Biochemist: The target is the archaeal UPF0235 protein GF345_03525.

Target sequence: MDIPSDNLMRIIVKPNSPKSEIIAVDEARNALRVNIKAPPEKGKANKEVVKFFSKLLKKKVEIVSGKTSKEKLLKIS

Starting minibinder: MNAKELIEKLLDLISRIRKARPSQLRGLADKVPEYLAVFIELKKQPGAMTDDQAREIFSLLAVAIYLHAQASRAAGRSDLVREMNEAAAELNAQ

Here is the predicted structure of the unmutated complex.
């Protein structure tokens, strides 16, 4: 049985960064390490995460898990 | 391969990732080692890419490598991730 994991991405977010960018593939954590140029409060980092990946991939991106955590699961559609 | 040909190959990667349906992204990941090698070679050529081009291409490669690492048990997977992360460190150095 195949899980459609090719449309799911795990990320680890560092908020309050000067620039939003992917800085590494963390194989041990099975995640992308991402700097985000927004503060973590009030969903601001979450909005920037969605904006960054949506623009990069030209696809709809949703946070499906981890909205209050630095570790988030994204769905690409 | 000259700089123009290398750039065209990377632009092809961008187009393929952006046109693919999400379910097709894993299939593109099989070409990632070739595209990473092209990116690394192009970075050696002064002025071949603007900083913005390099960062965008790197970000798309990172997503593709992430998807490749999830789906593949191919020999050299950890080496590919290491090469990507080394390229990231160079790109982010001032």
């Amino acid at each position: 049985m195949d899980i459609p994991s090719d449309n799911l991405m795990r990320i680890i977010v560092k908020p309050n960064s000067p620039k939003s960018e992917i800085i590494a593939v963390d194989e041990a954590r099975n995640a992308l390490r991402v700097n985000i140029k927004a503060p973590p409060e009030k969903g601001k980092a979450n909005k920037e995460v969605v904006k960054f990946f949506s623009k990069l991939l030209k696809k709809k991106v949703e946070i499906v898990s981890g909205k209050t955590s630095k570790e988030k699961l994204l769905k690409i559609s | 391969m000259n700089a123009k040909e290398l750039i065209e190959k990377l632009l092809d990667l961008i187009s393929r990732i952006r046109k693919a349906r999400p379910s097709q992204l894993r299939g593109l990941a099989d070409k990632v080692p070739e595209y990473l090698a092209v990116f690394i070679e192009l970075k050696k050529q002064p002025g071949a890419m603007t900083d913005d081009q390099a960062r965008e291409i790197f970000s798309l490669l990172a997503v593709a490598i992430y998807l490749h690492a999830q789906a593949s048990r191919a020999a050299g997977r950890s080496d590919l991730v290491r090469e990507m992360n080394e390229a990231a460190a160079e790109l982010n150095a001032q």

All structures and binding changes here are computed predictions, not measurements.

Rate the binder substitutions A37K + S59N + R73K as positive, negative, or null for affinity.

Structural biologist: Positive, the prediction says, so this becomes the running best. On helix 3, N59 keeps serine's packing against target I22 and L56, and its longer amide adds a hydrogen bond to the I22 backbone. Neither lysine makes steady contact, so N59 is the likeliest cause, though this variant doesn't isolate it.

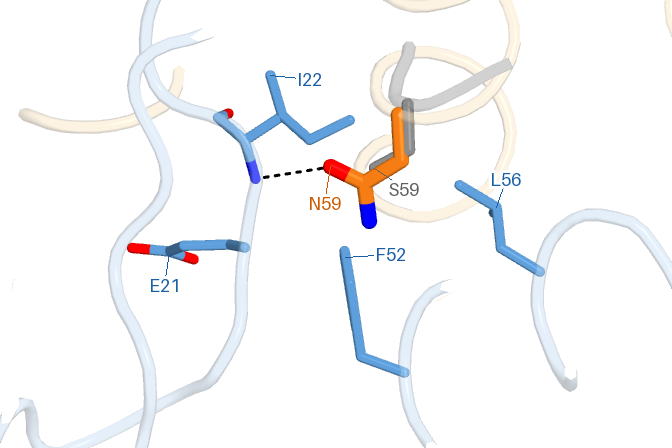
S59N near target E21, I22, F52 and L56, with the old side chain gray, the new orange and target residues blue. Dashes in these pictures mark polar contacts in a single prediction; a bond that most other predictions lack is treated as absent in the text.

Biochemist: Could A89S boost binding to the target?

Structural biologist: No, predicted binding stays level. Neither residue at this helix 4 position engages the target. Elsewhere, packing by binder P22 and V63 lapses without evident cost.

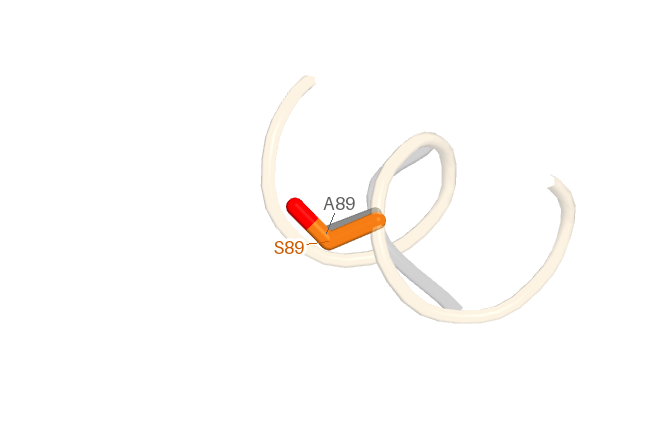
A89S, with no target residue close enough to draw.

Biochemist: Does A20E + D52L + L67F undermine what the running best does well?

Structural biologist: No, it is predicted to keep pace, but isn't adopted. On helix 3, the larger F67 rests against target L8, M9 and I76, where leucine only grazed the surface. Loop residue 20 keeps its backbone hydrogen bond to target K59, and position 52 stays unengaged. Extra contact need not mean improvement.

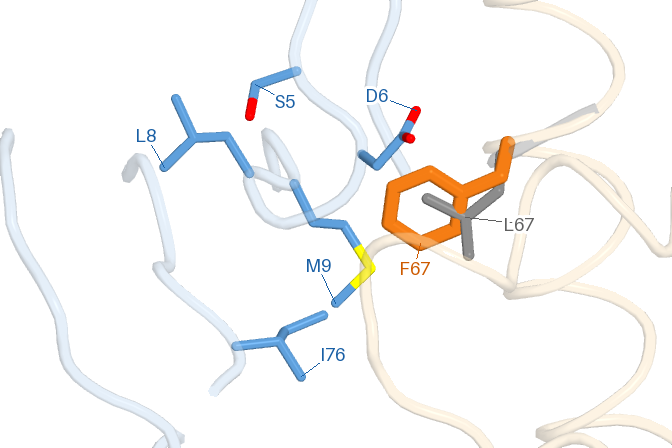
L67F near target S5, D6, L8, M9 and I76.

Biochemist: Is R21K harmful or helpful?

Structural biologist: Neither, as modelled. This loop arginine only brushes target K59, and lysine makes no lasting contact, so little seems at stake.

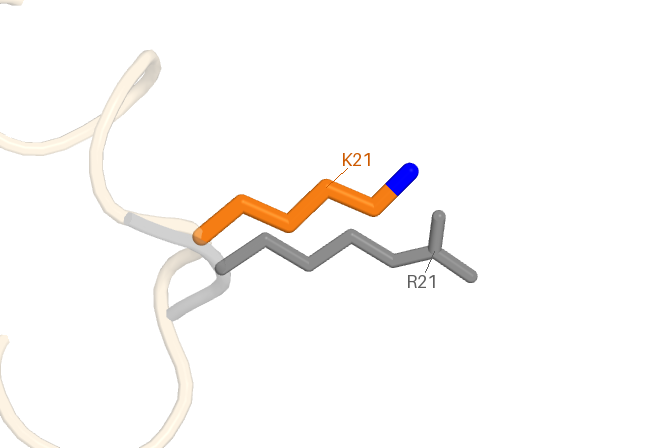
R21K, with no target residue within drawing range.

Biochemist: Tell me whether R21H + Y66R + R77F leaves binding better or worse than the running best.

Structural biologist: Far worse in the prediction, with no reliable placement on the target. On helix 3, Y66 had nestled among target M9, N30, A31 and L32, hydrogen bonding to the R10 and N30 backbones. Loop residue R77 had a salt bridge to target E27. Putting charge in a largely nonpolar site or breaking that bridge could hurt, but the substitutions can't be judged separately.

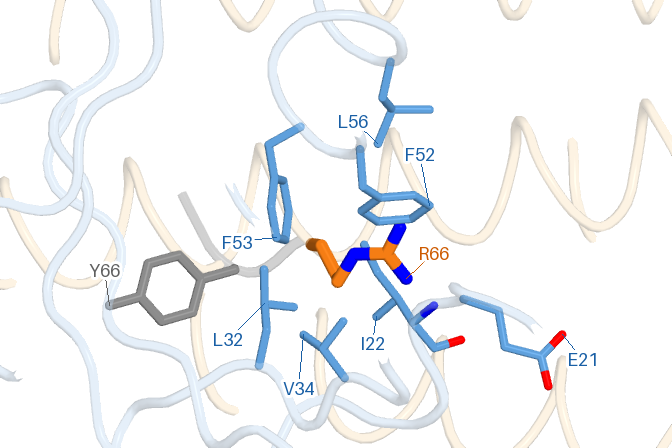
Y66R laid onto the earlier design's pose, with target E21, I22, L32, V34, F52, F53 and L56.

Biochemist: With Y66F, is binding tightened or loosened?

Structural biologist: Seemingly neither, by the prediction, so tyrosine stays. Phenylalanine gives up the hydrogen bonds but preserves the packing and also reaches target V25. That suggests the hydroxyl is dispensable.

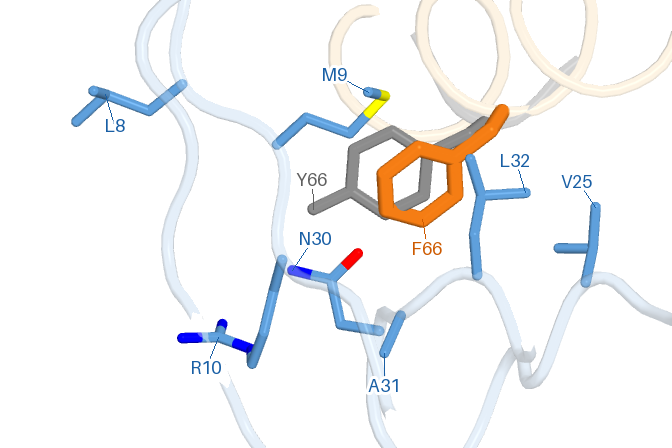
Y66F among target L8, M9, R10, V25, N30, A31 and L32.

Biochemist: Rate N59I as positive, negative, or null for affinity.

Structural biologist: Strongly negative, as computed, and the binder no longer docks convincingly. Isoleucine's branched, nonpolar side chain cannot hydrogen bond to the target's I22 backbone, which supports the idea that this position needs a compact polar residue.

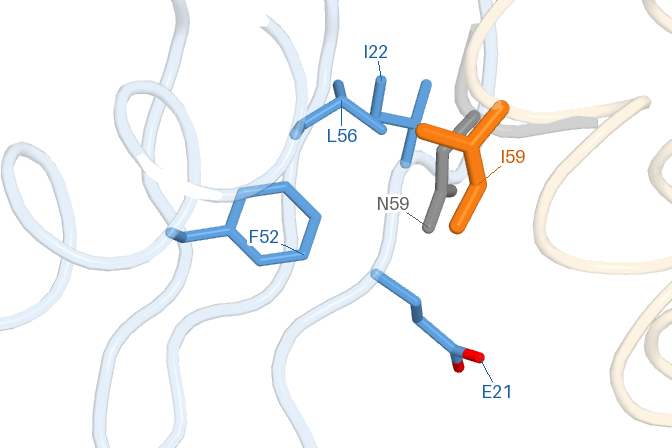
N59I near target E21, I22, F52 and L56.

Biochemist: Could R18M boost the binder's affinity?

Structural biologist: Yes, it boosts predicted binding and is carried forward. On helix 1, arginine had hydrogen bonded to the target's L56 backbone and leaned on its K58. Methionine merely skims target K59, but the binder shifts. Its backbone hydrogen bonds to K59 disappear, while binder F58 meets target I23, and binder Q70 and K73 hydrogen bond to target N30. The gain may come from this repositioning, or from removing a positive charge beside target lysines.

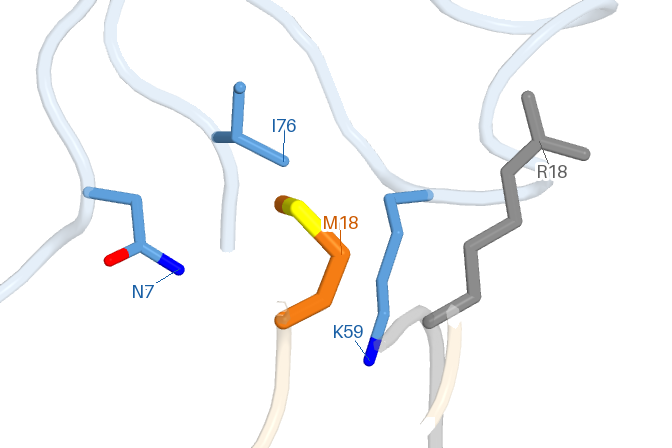
R18M, with the old binder laid onto the new pose, near target N7, K59 and I76.

Biochemist: Does Y66L undermine what the running best does well?

Structural biologist: Yes, it severely undermines predicted binding. Leucine still touches target M9, A31 and L32, but loses the bond to the R10 backbone. Phenylalanine did without that bond in the earlier pose, so the missing ring is the likelier problem. Binder N59 and Q70 also lose their hydrogen bonds, and F58 leaves target I23. New helix 4 contacts evidently don't compensate.

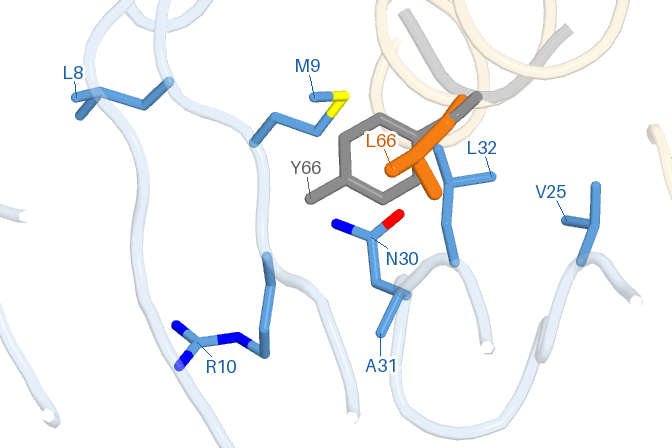
Y66L among target L8, M9, R10, V25, N30, A31 and L32.

Biochemist: Is R55M harmful or helpful?

Structural biologist: Neither, according to the prediction. On helix 3, R55 forms a salt bridge with target E21 and a hydrogen bond to the I22 backbone, but sits near the target's positive K19. Methionine simply lies against K19 and E21, so lost attraction and relieved repulsion may cancel.

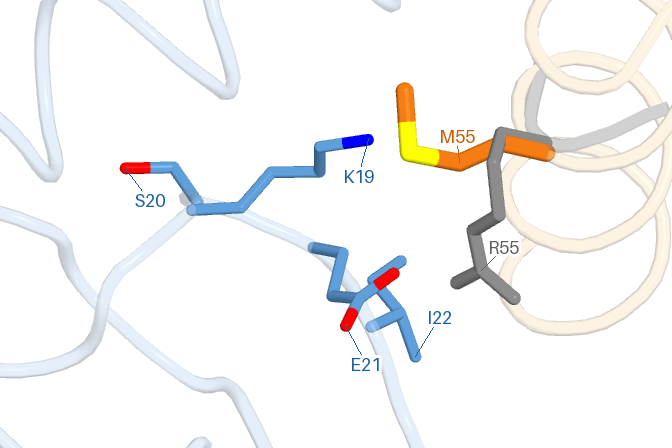
R55M near target K19, S20, E21 and I22.

Biochemist: Tell me whether V38A leaves binding better or worse.

Structural biologist: Far better, as predicted, making this the running best. Neither residue at this helix 2 position holds a target contact. Yet on helix 1, L11 now packs against target L57 and K58, and S15 hydrogen bonds to target K59, while binder Q70 releases target N30. Perhaps the smaller side chain lets the helices settle differently, bringing helix 1 to the target.

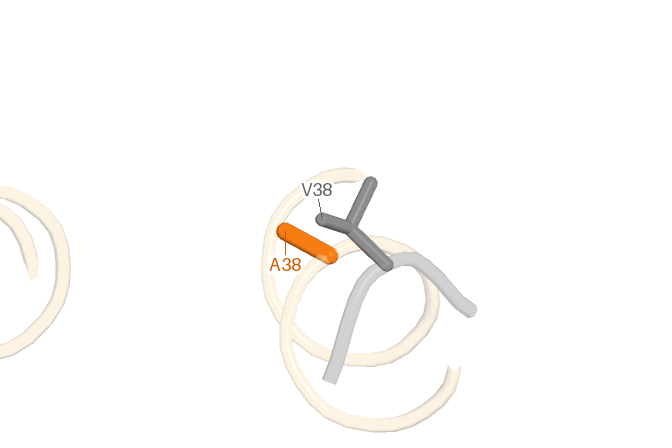
V38A, with no target residue near enough to show.

Biochemist: With R55P, is binding tightened or loosened?

Structural biologist: Neither, by the look of the prediction. Proline loses the salt bridge to target E21 and hardly reaches K19, again suggesting that arginine brings little net benefit.

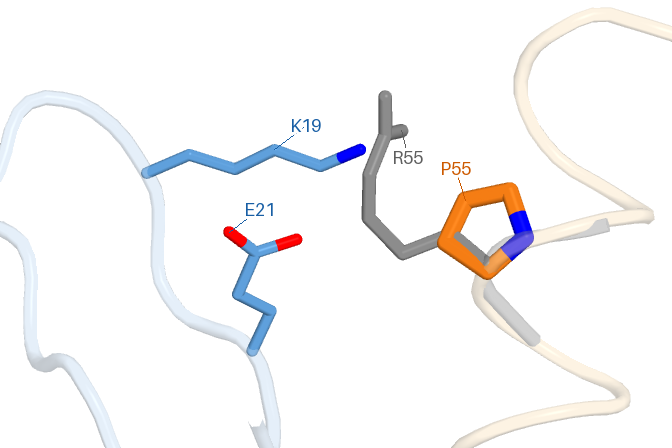
R55P near target K19 and E21.

Biochemist: Rate P33K as positive, negative, or null for affinity.

Structural biologist: Null is the expectation. Both residues sit off the interface on helix 2. Binder M18 loses a backbone hydrogen bond to target N7 without apparent penalty.

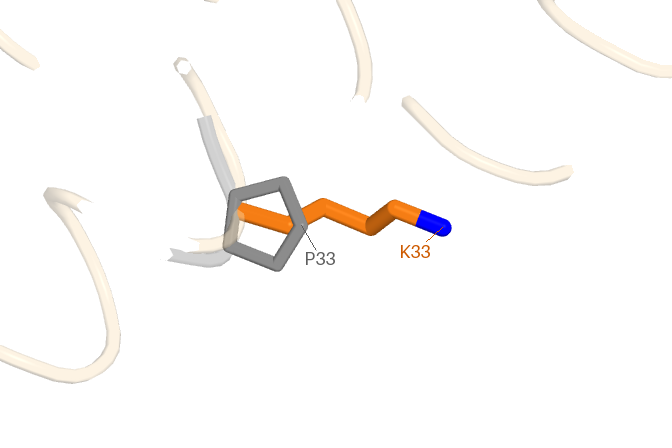
P33K, with no target residue close enough to draw.

Biochemist: Could R21S boost binding?

Structural biologist: No, computed binding stays level. Loop residue R21 and neighboring P22 rest on target D2 in the running best. With serine both contacts vanish, so they look peripheral.

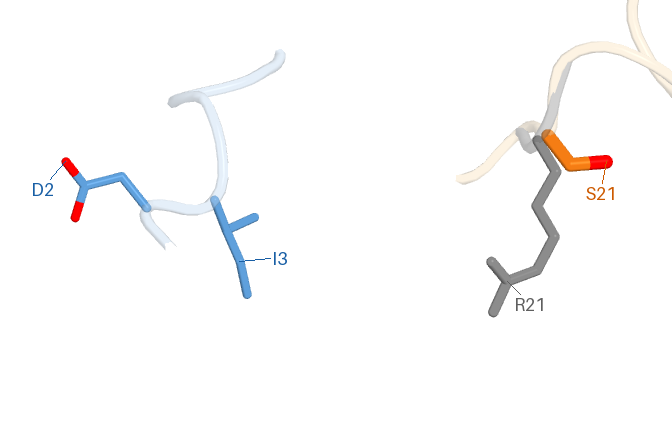
R21S near target D2 and I3.

Biochemist: Does M18Q undermine the running best?

Structural biologist: No, it keeps pace in the prediction. M18 by now lies against target N7, K59 and I76. Glutamine drops I76 but hydrogen bonds to N7 and K59, plausibly an even trade of nonpolar for polar contact.

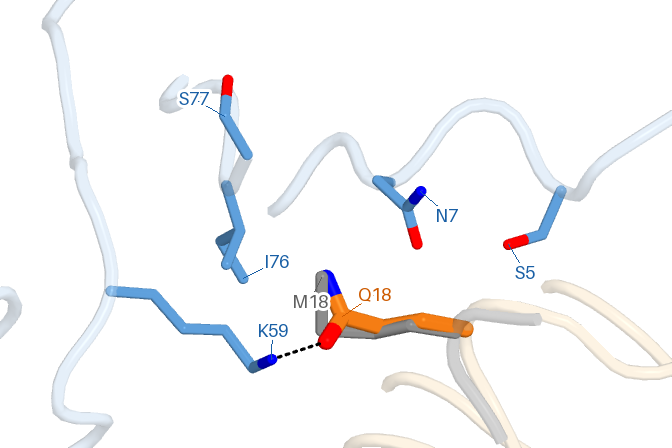
M18Q near target S5, N7, K59, I76 and S77.

Biochemist: Is N85Q harmful or helpful?

Structural biologist: Neither, as modelled. Either amide on helix 4 leans on target E27, so extra length seems to add nothing. A new contact between binder M18 and target S77 brings no evident gain.

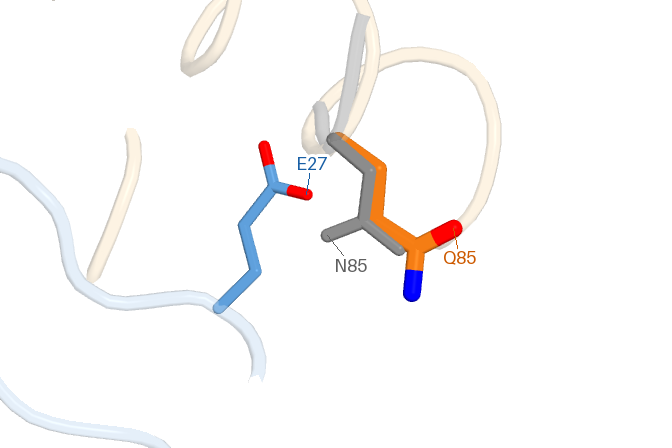
N85Q beside target E27.

Biochemist: Tell me whether N92M leaves binding better or worse.

Structural biologist: Neither; predicted binding looks about equal. On helix 4, N92 sits against target A24 and hydrogen bonds to the V25 backbone. Methionine keeps only the packing, which may suffice, although contacts also rearrange at binder M18, R55 and F58.

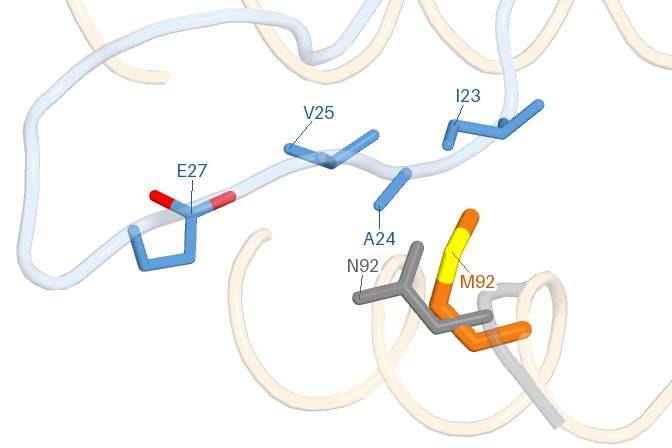
N92M near target I23, A24, V25 and E27.

Biochemist: With N92Q, is binding tightened or loosened?

Structural biologist: Loosened, by the prediction. Glutamine loses both target A24 and V25 and only grazes E21 and I23, and contacts gained elsewhere don't make up the difference. Since methionine manages without the hydrogen bond, leaving A24 is the likelier cause.

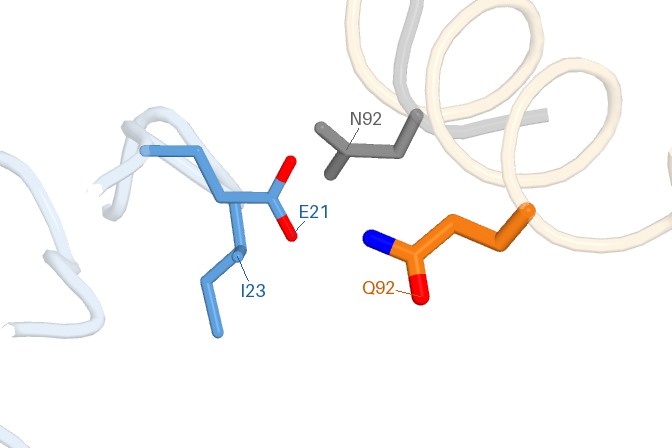
N92Q, with the old binder laid onto the new pose, near target E21 and I23.

Biochemist: Which design is best overall?

Structural biologist: The one carrying R18M + A37K + V38A + S59N + R73K. It is predicted to bind far better than the start, with a confidently modelled interface.

Final sequence: MNAKELIEKLLDLISRIMKARPSQLRGLADKVPEYLKAFIELKKQPGAMTDDQAREIFNLLAVAIYLHAQASKAAGRSDLVREMNEAAAELNAQ

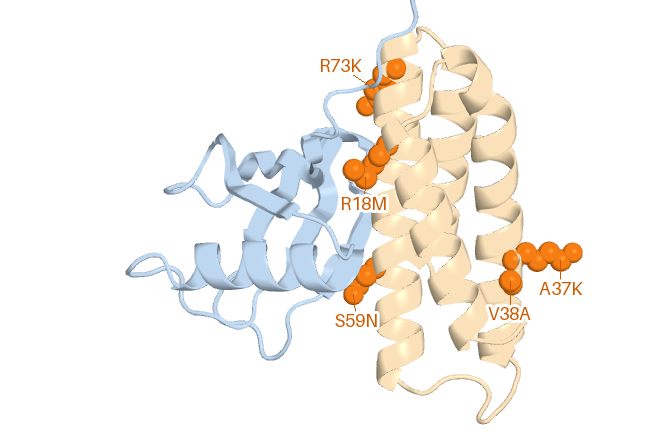
The final complex, with the target pale blue, the binder pale orange and side chains that differ from the start as orange spheres.

Biochemist: What does this target want from a binder?

Structural biologist: The predictions favor an interface centered on helix 3, with asparagine at 59 to hydrogen bond to the target's I22 backbone, and an aromatic ring at 66 against target M9, A31 and L32. Binder F58, L60, A62, V63 and L67 supply the surrounding nonpolar packing.

On the flanks, they favor methionine or glutamine at 18, near target N7 and K59, and asparagine or methionine at 92, against target A24. Alanine at 38 is strongly favored, apparently by helping binder L11 and S15 reach the target. Positions 21 and 55 tolerate varied side chains.

They argue against isoleucine at 59, leucine at 66 and glutamine at 92. Arginine at 66 is suspect too, though it appears only alongside other substitutions.